The target is an HTH hxlR-type domain-containing protein from Eubacteriales, possibly represented here by just one of its domains.

Target sequence: MKPQTTMTEGFKLIHDIFRLRWIPEIISTIGEGYHGYNEILSQIDFLSNTELNRKLKVLLERNVIDKKESEGYYLNEFGEDLHHIFKHFSDMSDKYLT

The starting design was an 88-residue minibinder: PPEPLTEEEVEALYASFFELVFITVKFYKTMSRELRRATDRLFDIYDEAMRAAEAGDEEGYTRAARRFLREFRRFLRDFREERARQAQ

The site on the target combined aromatic residues (F11, H15, F18, W22, F46, F86, F89) with charged ones (R19, R21, E25, D45, D94), spread over helices and loops. The binder faced it with helices 1 and 2. All structures and binding outcomes here were computational estimates, and none was measured. Each trial edited the template, meaning the best design so far, and was compared with it.

## Trial 1

F18Y in helix 1 and E54V in helix 2 together weakened the modelled interaction. Binder F18 had rested against target F11, H15 and F18. Tyrosine gained a hydrogen bond to the H15 backbone but lost target F18, perhaps because its hydroxyl suited this aromatic patch poorly. V54 also gave up a marginal contact with target R19. Neither edit was kept.

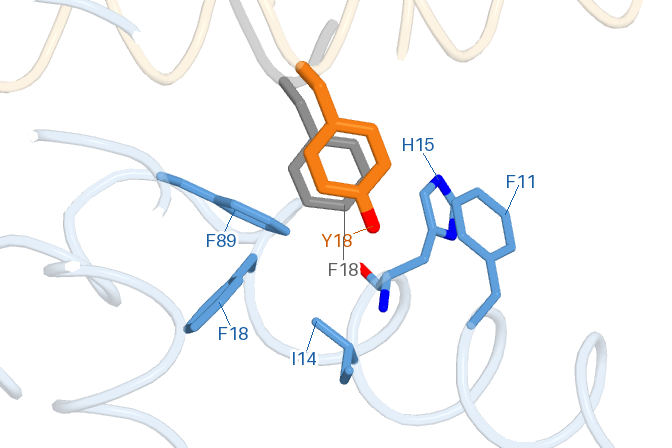
F18Y near target F11, H15 and F18, with the old side chain gray, the new one orange and target residues blue, as in all close-ups. Each close-up shows one of several predicted models, with close polar atoms joined by dashes; a bond that most other predictions lack is treated as absent in the text.

## Trial 2

F22L in helix 1, with R36F and F43E in helix 2, was predicted to impair binding severely. The original residues had met target F86, S90 and S93 (from F22), F46 (from R36) and R21 (from F43). The variant could not be placed reliably on the target, leaving the cause unresolved, and was dropped.

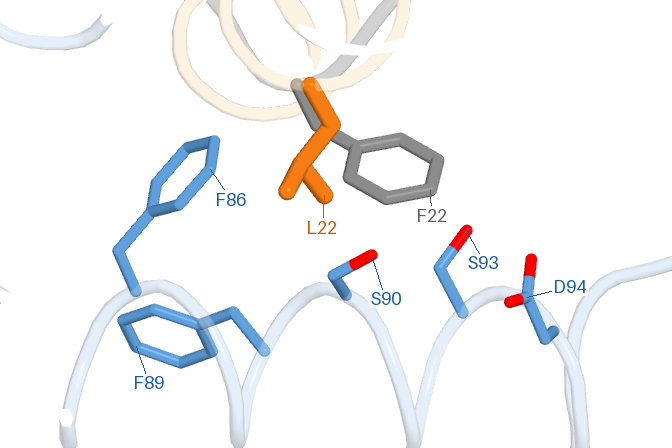
F22L beside target F86, F89, S90 and S93.

## Trial 3

E11Y left predicted binding essentially unchanged. Neither side chain at this helix 1 position made a lasting target contact, which probably explained the tolerance. Elsewhere, binder A53 reached target P3 and binder F22 lost S90. The template stayed as it was.

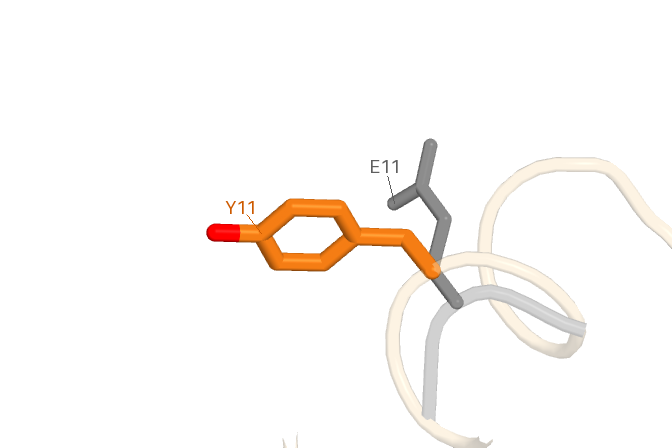
E11Y, with no target residue near enough to draw.

## Trial 4

F17G and V21F, both in helix 1, gave a poorer predicted binder and were discarded. Glycine removed the packing on target R19 and may have destabilized the helix. Valine had fitted against target P24 and F86, whereas the bulkier phenylalanine lay against F18 and R19 instead.

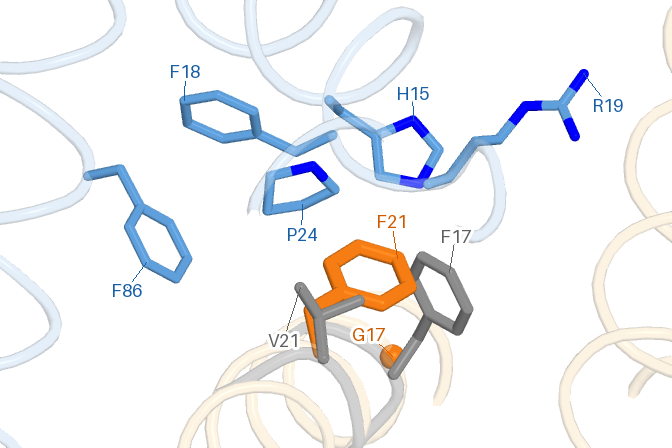
F17G and V21F among target F18, R19, P24 and F86.

## Trial 5

With K26I and Y28Q in helix 1 and Y46R in helix 2, the modelled interaction became much weaker. The edits removed a salt bridge partner for target D94, a ring against W22 and F46, and a tyrosine hydrogen-bonded to H15. No trustworthy arrangement emerged to show which mattered most, and the template was retained.

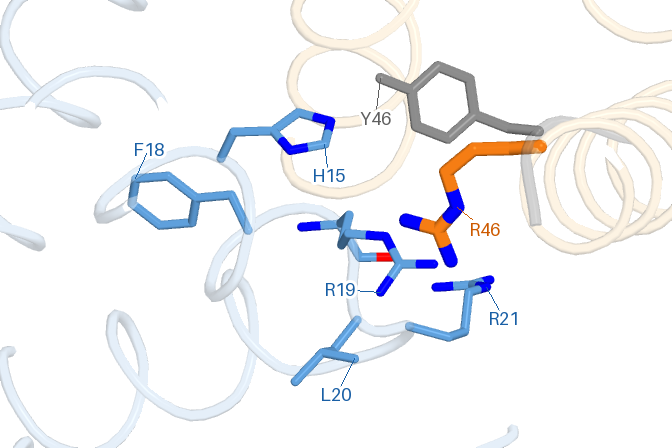
Y46R, laid onto the earlier design's pose, near target H15, R19 and R21.

## Trial 6

Y14R in helix 1 and F43L in helix 2 produced a far poorer predicted binder. Y14 had lain against target F11 and H15, and F43 against R21. Losing both flat rings may have cost too much packing, though the variant's position was too uncertain to tell. It was set aside.

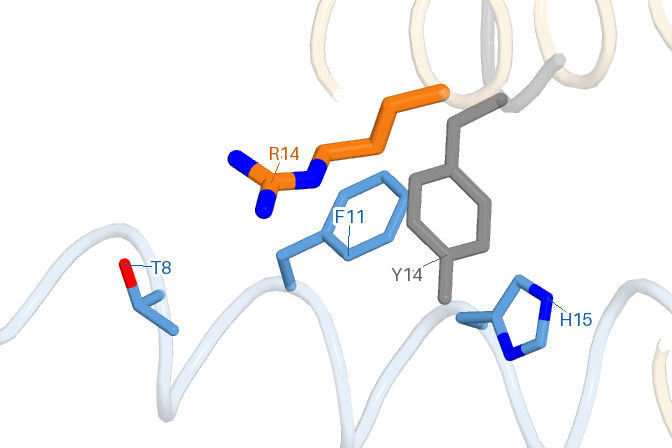
Y14R near target T8, F11 and H15.

## Trial 7

F43Y was predicted to improve binding and became the template. Both rings at this helix 2 position packed on target R21. Aromatic faces pair well with arginine, and tyrosine's polar edge may have suited the charged surroundings. The contacts did not establish why it helped: binder Y14 actually lost target H15, and binder D40 lost its salt bridge to R21.

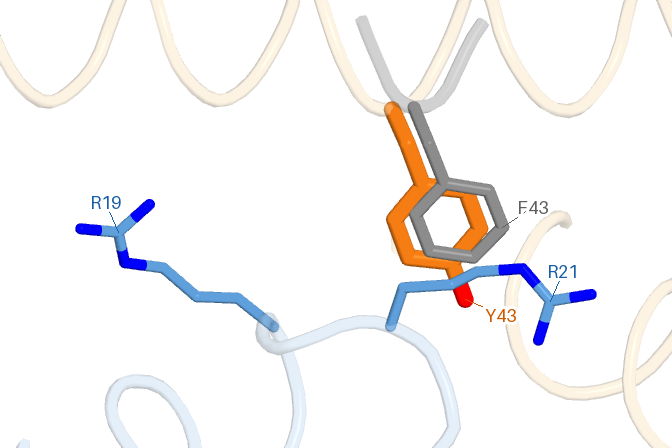
F43Y beside target R19 and R21.

## Trial 8

F18T and T24D in helix 1 sharply weakened the modelled interaction. Threonine replaced the ring lying on target F11 and H15, while aspartate put a charge at a position that had grazed R21 and E25. Lost packing or repulsion from E25 could have contributed, but no dependable complex was obtained. Both edits were dropped.

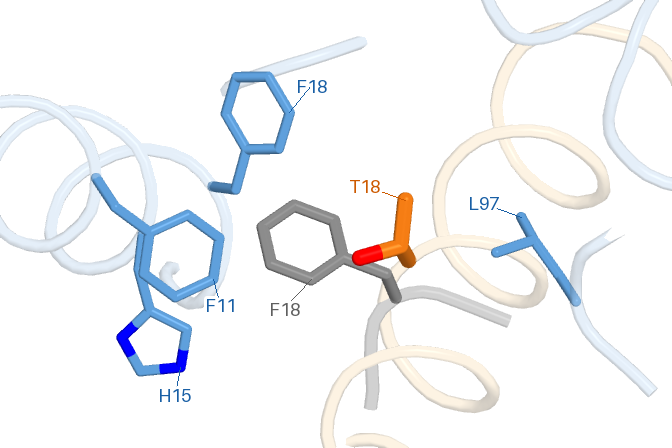
F18T near target F11, H15 and F18.

## Trial 9

K29P in helix 1, with Y46H and D47E in helix 2, made a better predicted binder, and all three were carried forward. Proline still touched target D45 but gave up lysine's salt bridge to it and the contact with F46. Histidine kept the hydrogen bond to target H15 while leaving R19, and glutamate preserved the salt bridge to R19. Binder Y14 regained H15. These changes offered no clear explanation, and no single edit could be credited.

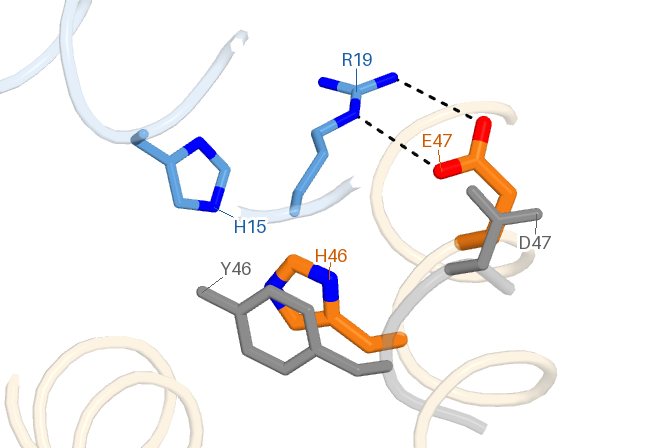
Y46H and D47E facing target H15 and R19.

## Trial 10

F22L and Y28R in helix 1 were predicted to impair binding greatly and were not kept. Leucine retained target F86 and F89 and added S90. Arginine still met W22 and F46 and formed a salt bridge with E25, but it brought a positive charge close to target R21, where tyrosine had packed. That repulsion may have outweighed the new ion pair, although the lost ring at position 22 could also have mattered.

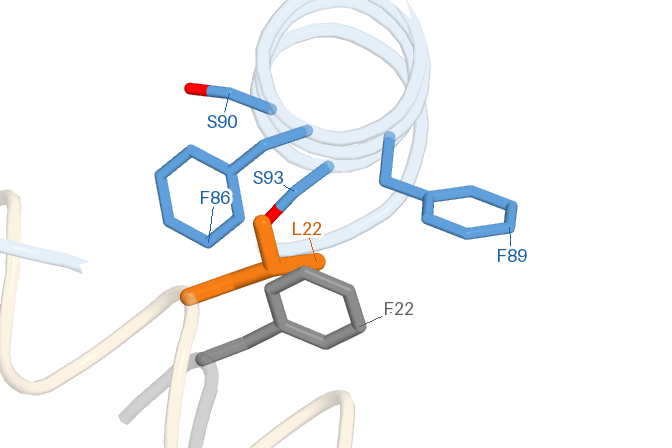
F22L against target F86, F89 and S90.

## Trial 11

The modelled interaction got weaker with K26A, M50Q and Y61F, in helices 1, 2 and 3 respectively. Alanine lost the salt bridge to target D94, and glutamine kept R19 but lost methionine's packing on H15. Binder E54 also lost a salt bridge to R19. Position 61 had no persistent contact either way, making the other edits likelier causes. The template stood.

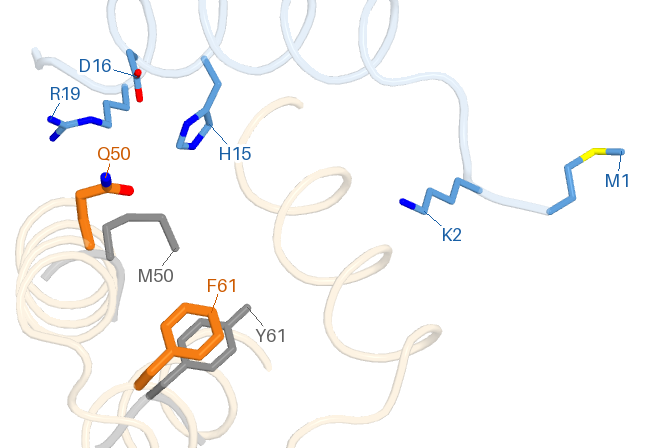
M50Q and Y61F, with target M1, K2, H15 and R19.

## Trial 12

P29K in helix 1, with Y43F and H46Y in helix 2, gave a much poorer predicted binder, so these returns to the starting residues were rejected. Lysine restored the salt bridge to target D45, and positions 43 and 46 kept their contacts with R21 and H15. Binder V25 lost target P24 and binder Y28 lost R21, but binder D40 regained its R21 salt bridge. Extra ion pairs were evidently no guarantee of improvement.

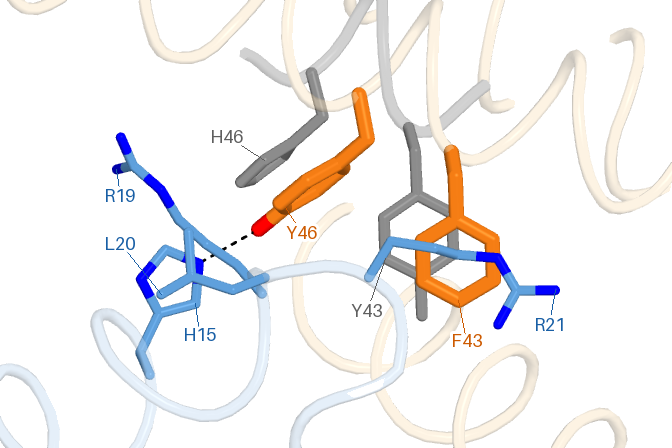
Y43F and H46Y near target H15, R19 and R21.

## Trial 13

P29I alone was predicted to impair binding. Isoleucine kept the contact with target D45 and added F46, so lost contacts did not explain the result. Proline's restricted backbone may have shaped this late part of helix 1 favorably. P29 stayed.

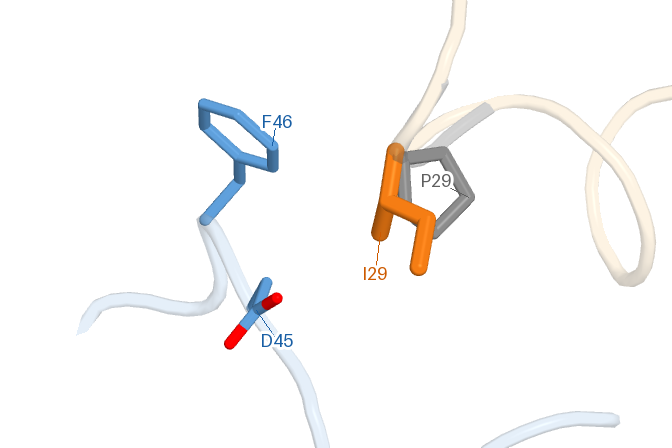
P29I beside target D45 and F46.

## Trial 14

P29L in helix 1, plus Y43N and E47W in helix 2, left the modelled interaction far weaker. These edits replaced the proline at target D45, the ring on R21 and the acid paired with R19. Any of those losses might have contributed, since the variant found no convincing placement. None was adopted.

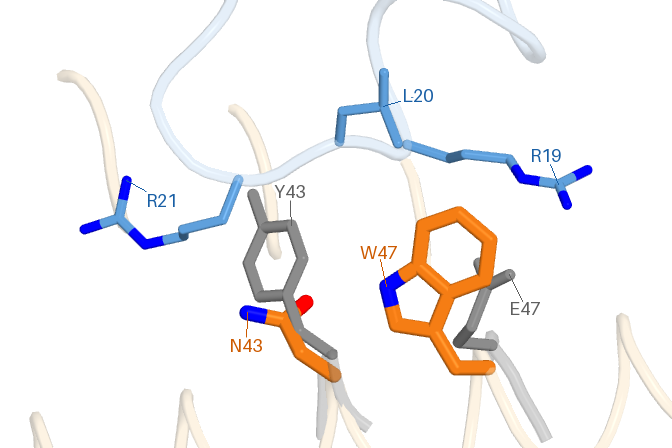
Y43N and E47W, laid onto the earlier design's pose, near target R19, L20 and R21.

## Trial 15

F17I and F22Y in helix 1 strengthened the modelled interaction, and both entered the template. Isoleucine kept the packing on target R19. F22 had touched target F86 and F89, whereas tyrosine spanned F89, S90, S93, D94 and T98 and hydrogen-bonded to D94. A ring with a polar tip plausibly suited this mixed surface, though the edits were not tested separately. Binder F18 and V21 also gained target F89 and F86 respectively, while binder H46 and M50 lost H15.

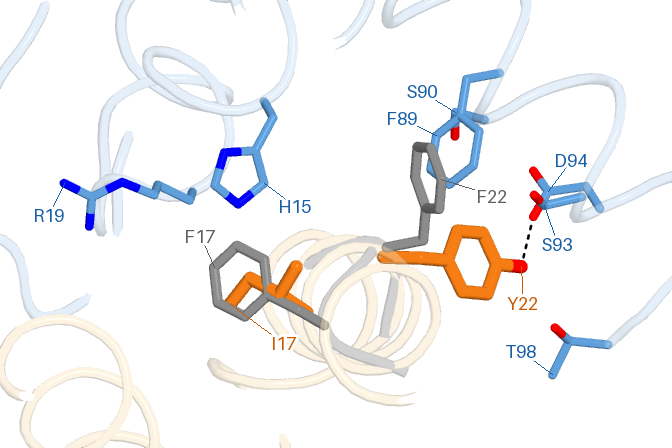
F17I and F22Y, with target R19, F89, S93 and D94.

## Trial 16

H46Y and M50E in helix 2 were predicted to impair binding heavily and were discarded. Position 46 still packed on target R19, while glutamate swapped methionine's packing on R19 for a salt bridge. Another acid near binder E47 may have been unfavorable. Elsewhere, binder Y14 lost target F11, and binder T24 and Y28 lost R21.

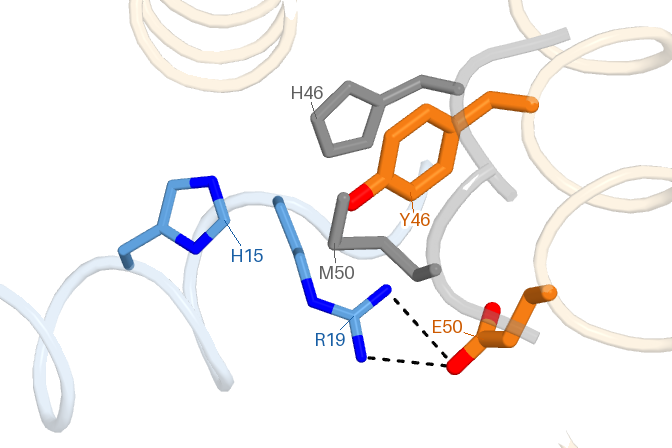
H46Y and M50E near target H15 and R19.

## Trial 17

A far poorer predicted binder resulted from F18S and Y22N in helix 1. Binder F18 had nestled among target F11, I14, H15, F18 and F89, but serine offered only a hydrogen bond to H15. Asparagine merely brushed the surface around F89 and lost the hydrogen bond to D94. Small polar groups apparently could not replace these broad rings, and the template was retained.

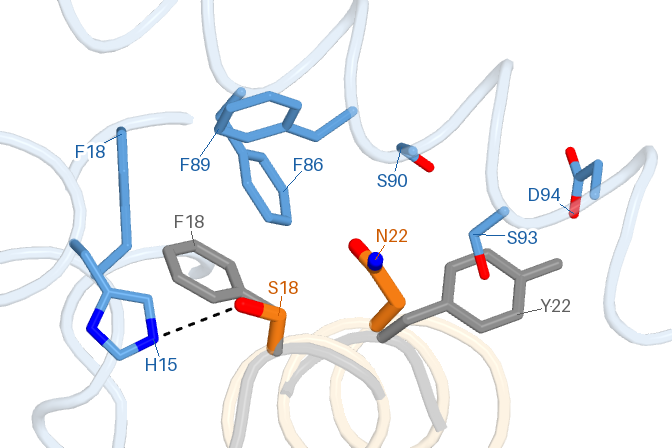
F18S and Y22N near target H15, F18, F89 and D94.

## Trial 18

T24A made no appreciable difference to the modelled interaction. Threonine in helix 1 had packed on target R21, while alanine only skimmed R21 and E25, suggesting that the packing contributed little. T24 was kept.

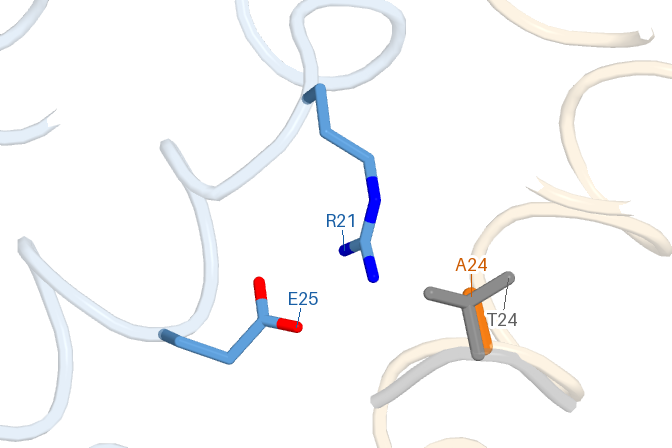
T24A beside target R21 and E25.

## Trial 19

With I17V, predicted binding stayed about level. Shortening this helix 1 side chain reduced its packing on target R19 to a light touch on R19 and H15, so close contact there seemed dispensable. The template kept I17.

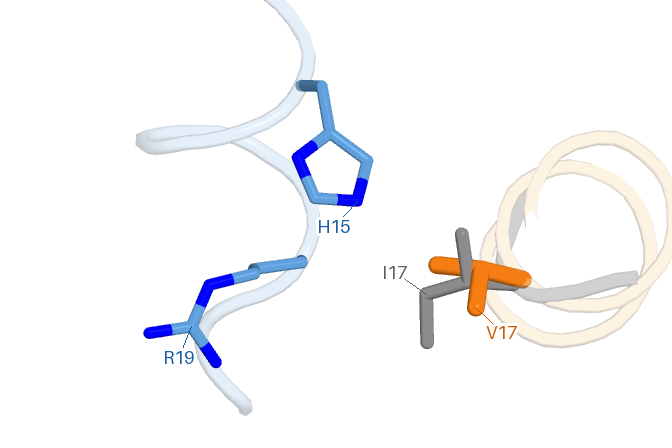
I17V near target H15 and R19.

## The final design and the target's preferences

The best design came from trial 15 and carried F17I, F22Y, K29P, F43Y, Y46H and D47E. It was a far better predicted binder than the start, with a confidently modelled interface.

Final sequence: PPEPLTEEEVEALYASIFELVYITVKFYPTMSRELRRATDRLYDIHEEAMRAAEAGDEEGYTRAARRFLREFRRFLRDFREERARQAQ

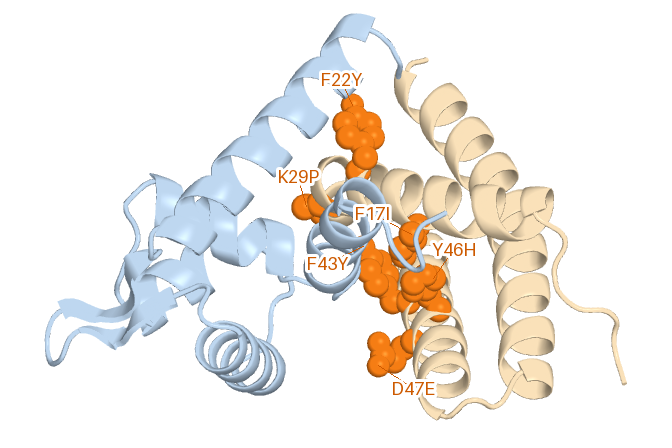
The final complex, with the target pale blue, the binder pale orange and side chains that differ from the start as orange spheres.

The predictions favored an aromatic face on helix 1: binder Y14 and F18 at the target's F11 and H15 patch, Y22 reaching from F89 to D94, and Y28 against R21, W22 and F46. Compact V21 and V25 covered target F86, and K26 supplied a positive charge for D94. On helix 2, binder H46, E47 and M50 surrounded target R19 with packing and a salt bridge. Single edits most directly supported tyrosine over phenylalanine at binder position 43, against target R21, and proline over isoleucine at 29, beside D45. Positions 11, 17 and 24 tolerated the single substitutions tried.

The predictions disfavored replacing the interface rings with small or charged side chains, enlarging position 21, and placing a positive charge near target R21, although these lessons came from combined edits. Added salt bridges and hydrogen bonds were not enough when aromatic or hydrophobic packing was given up alongside them.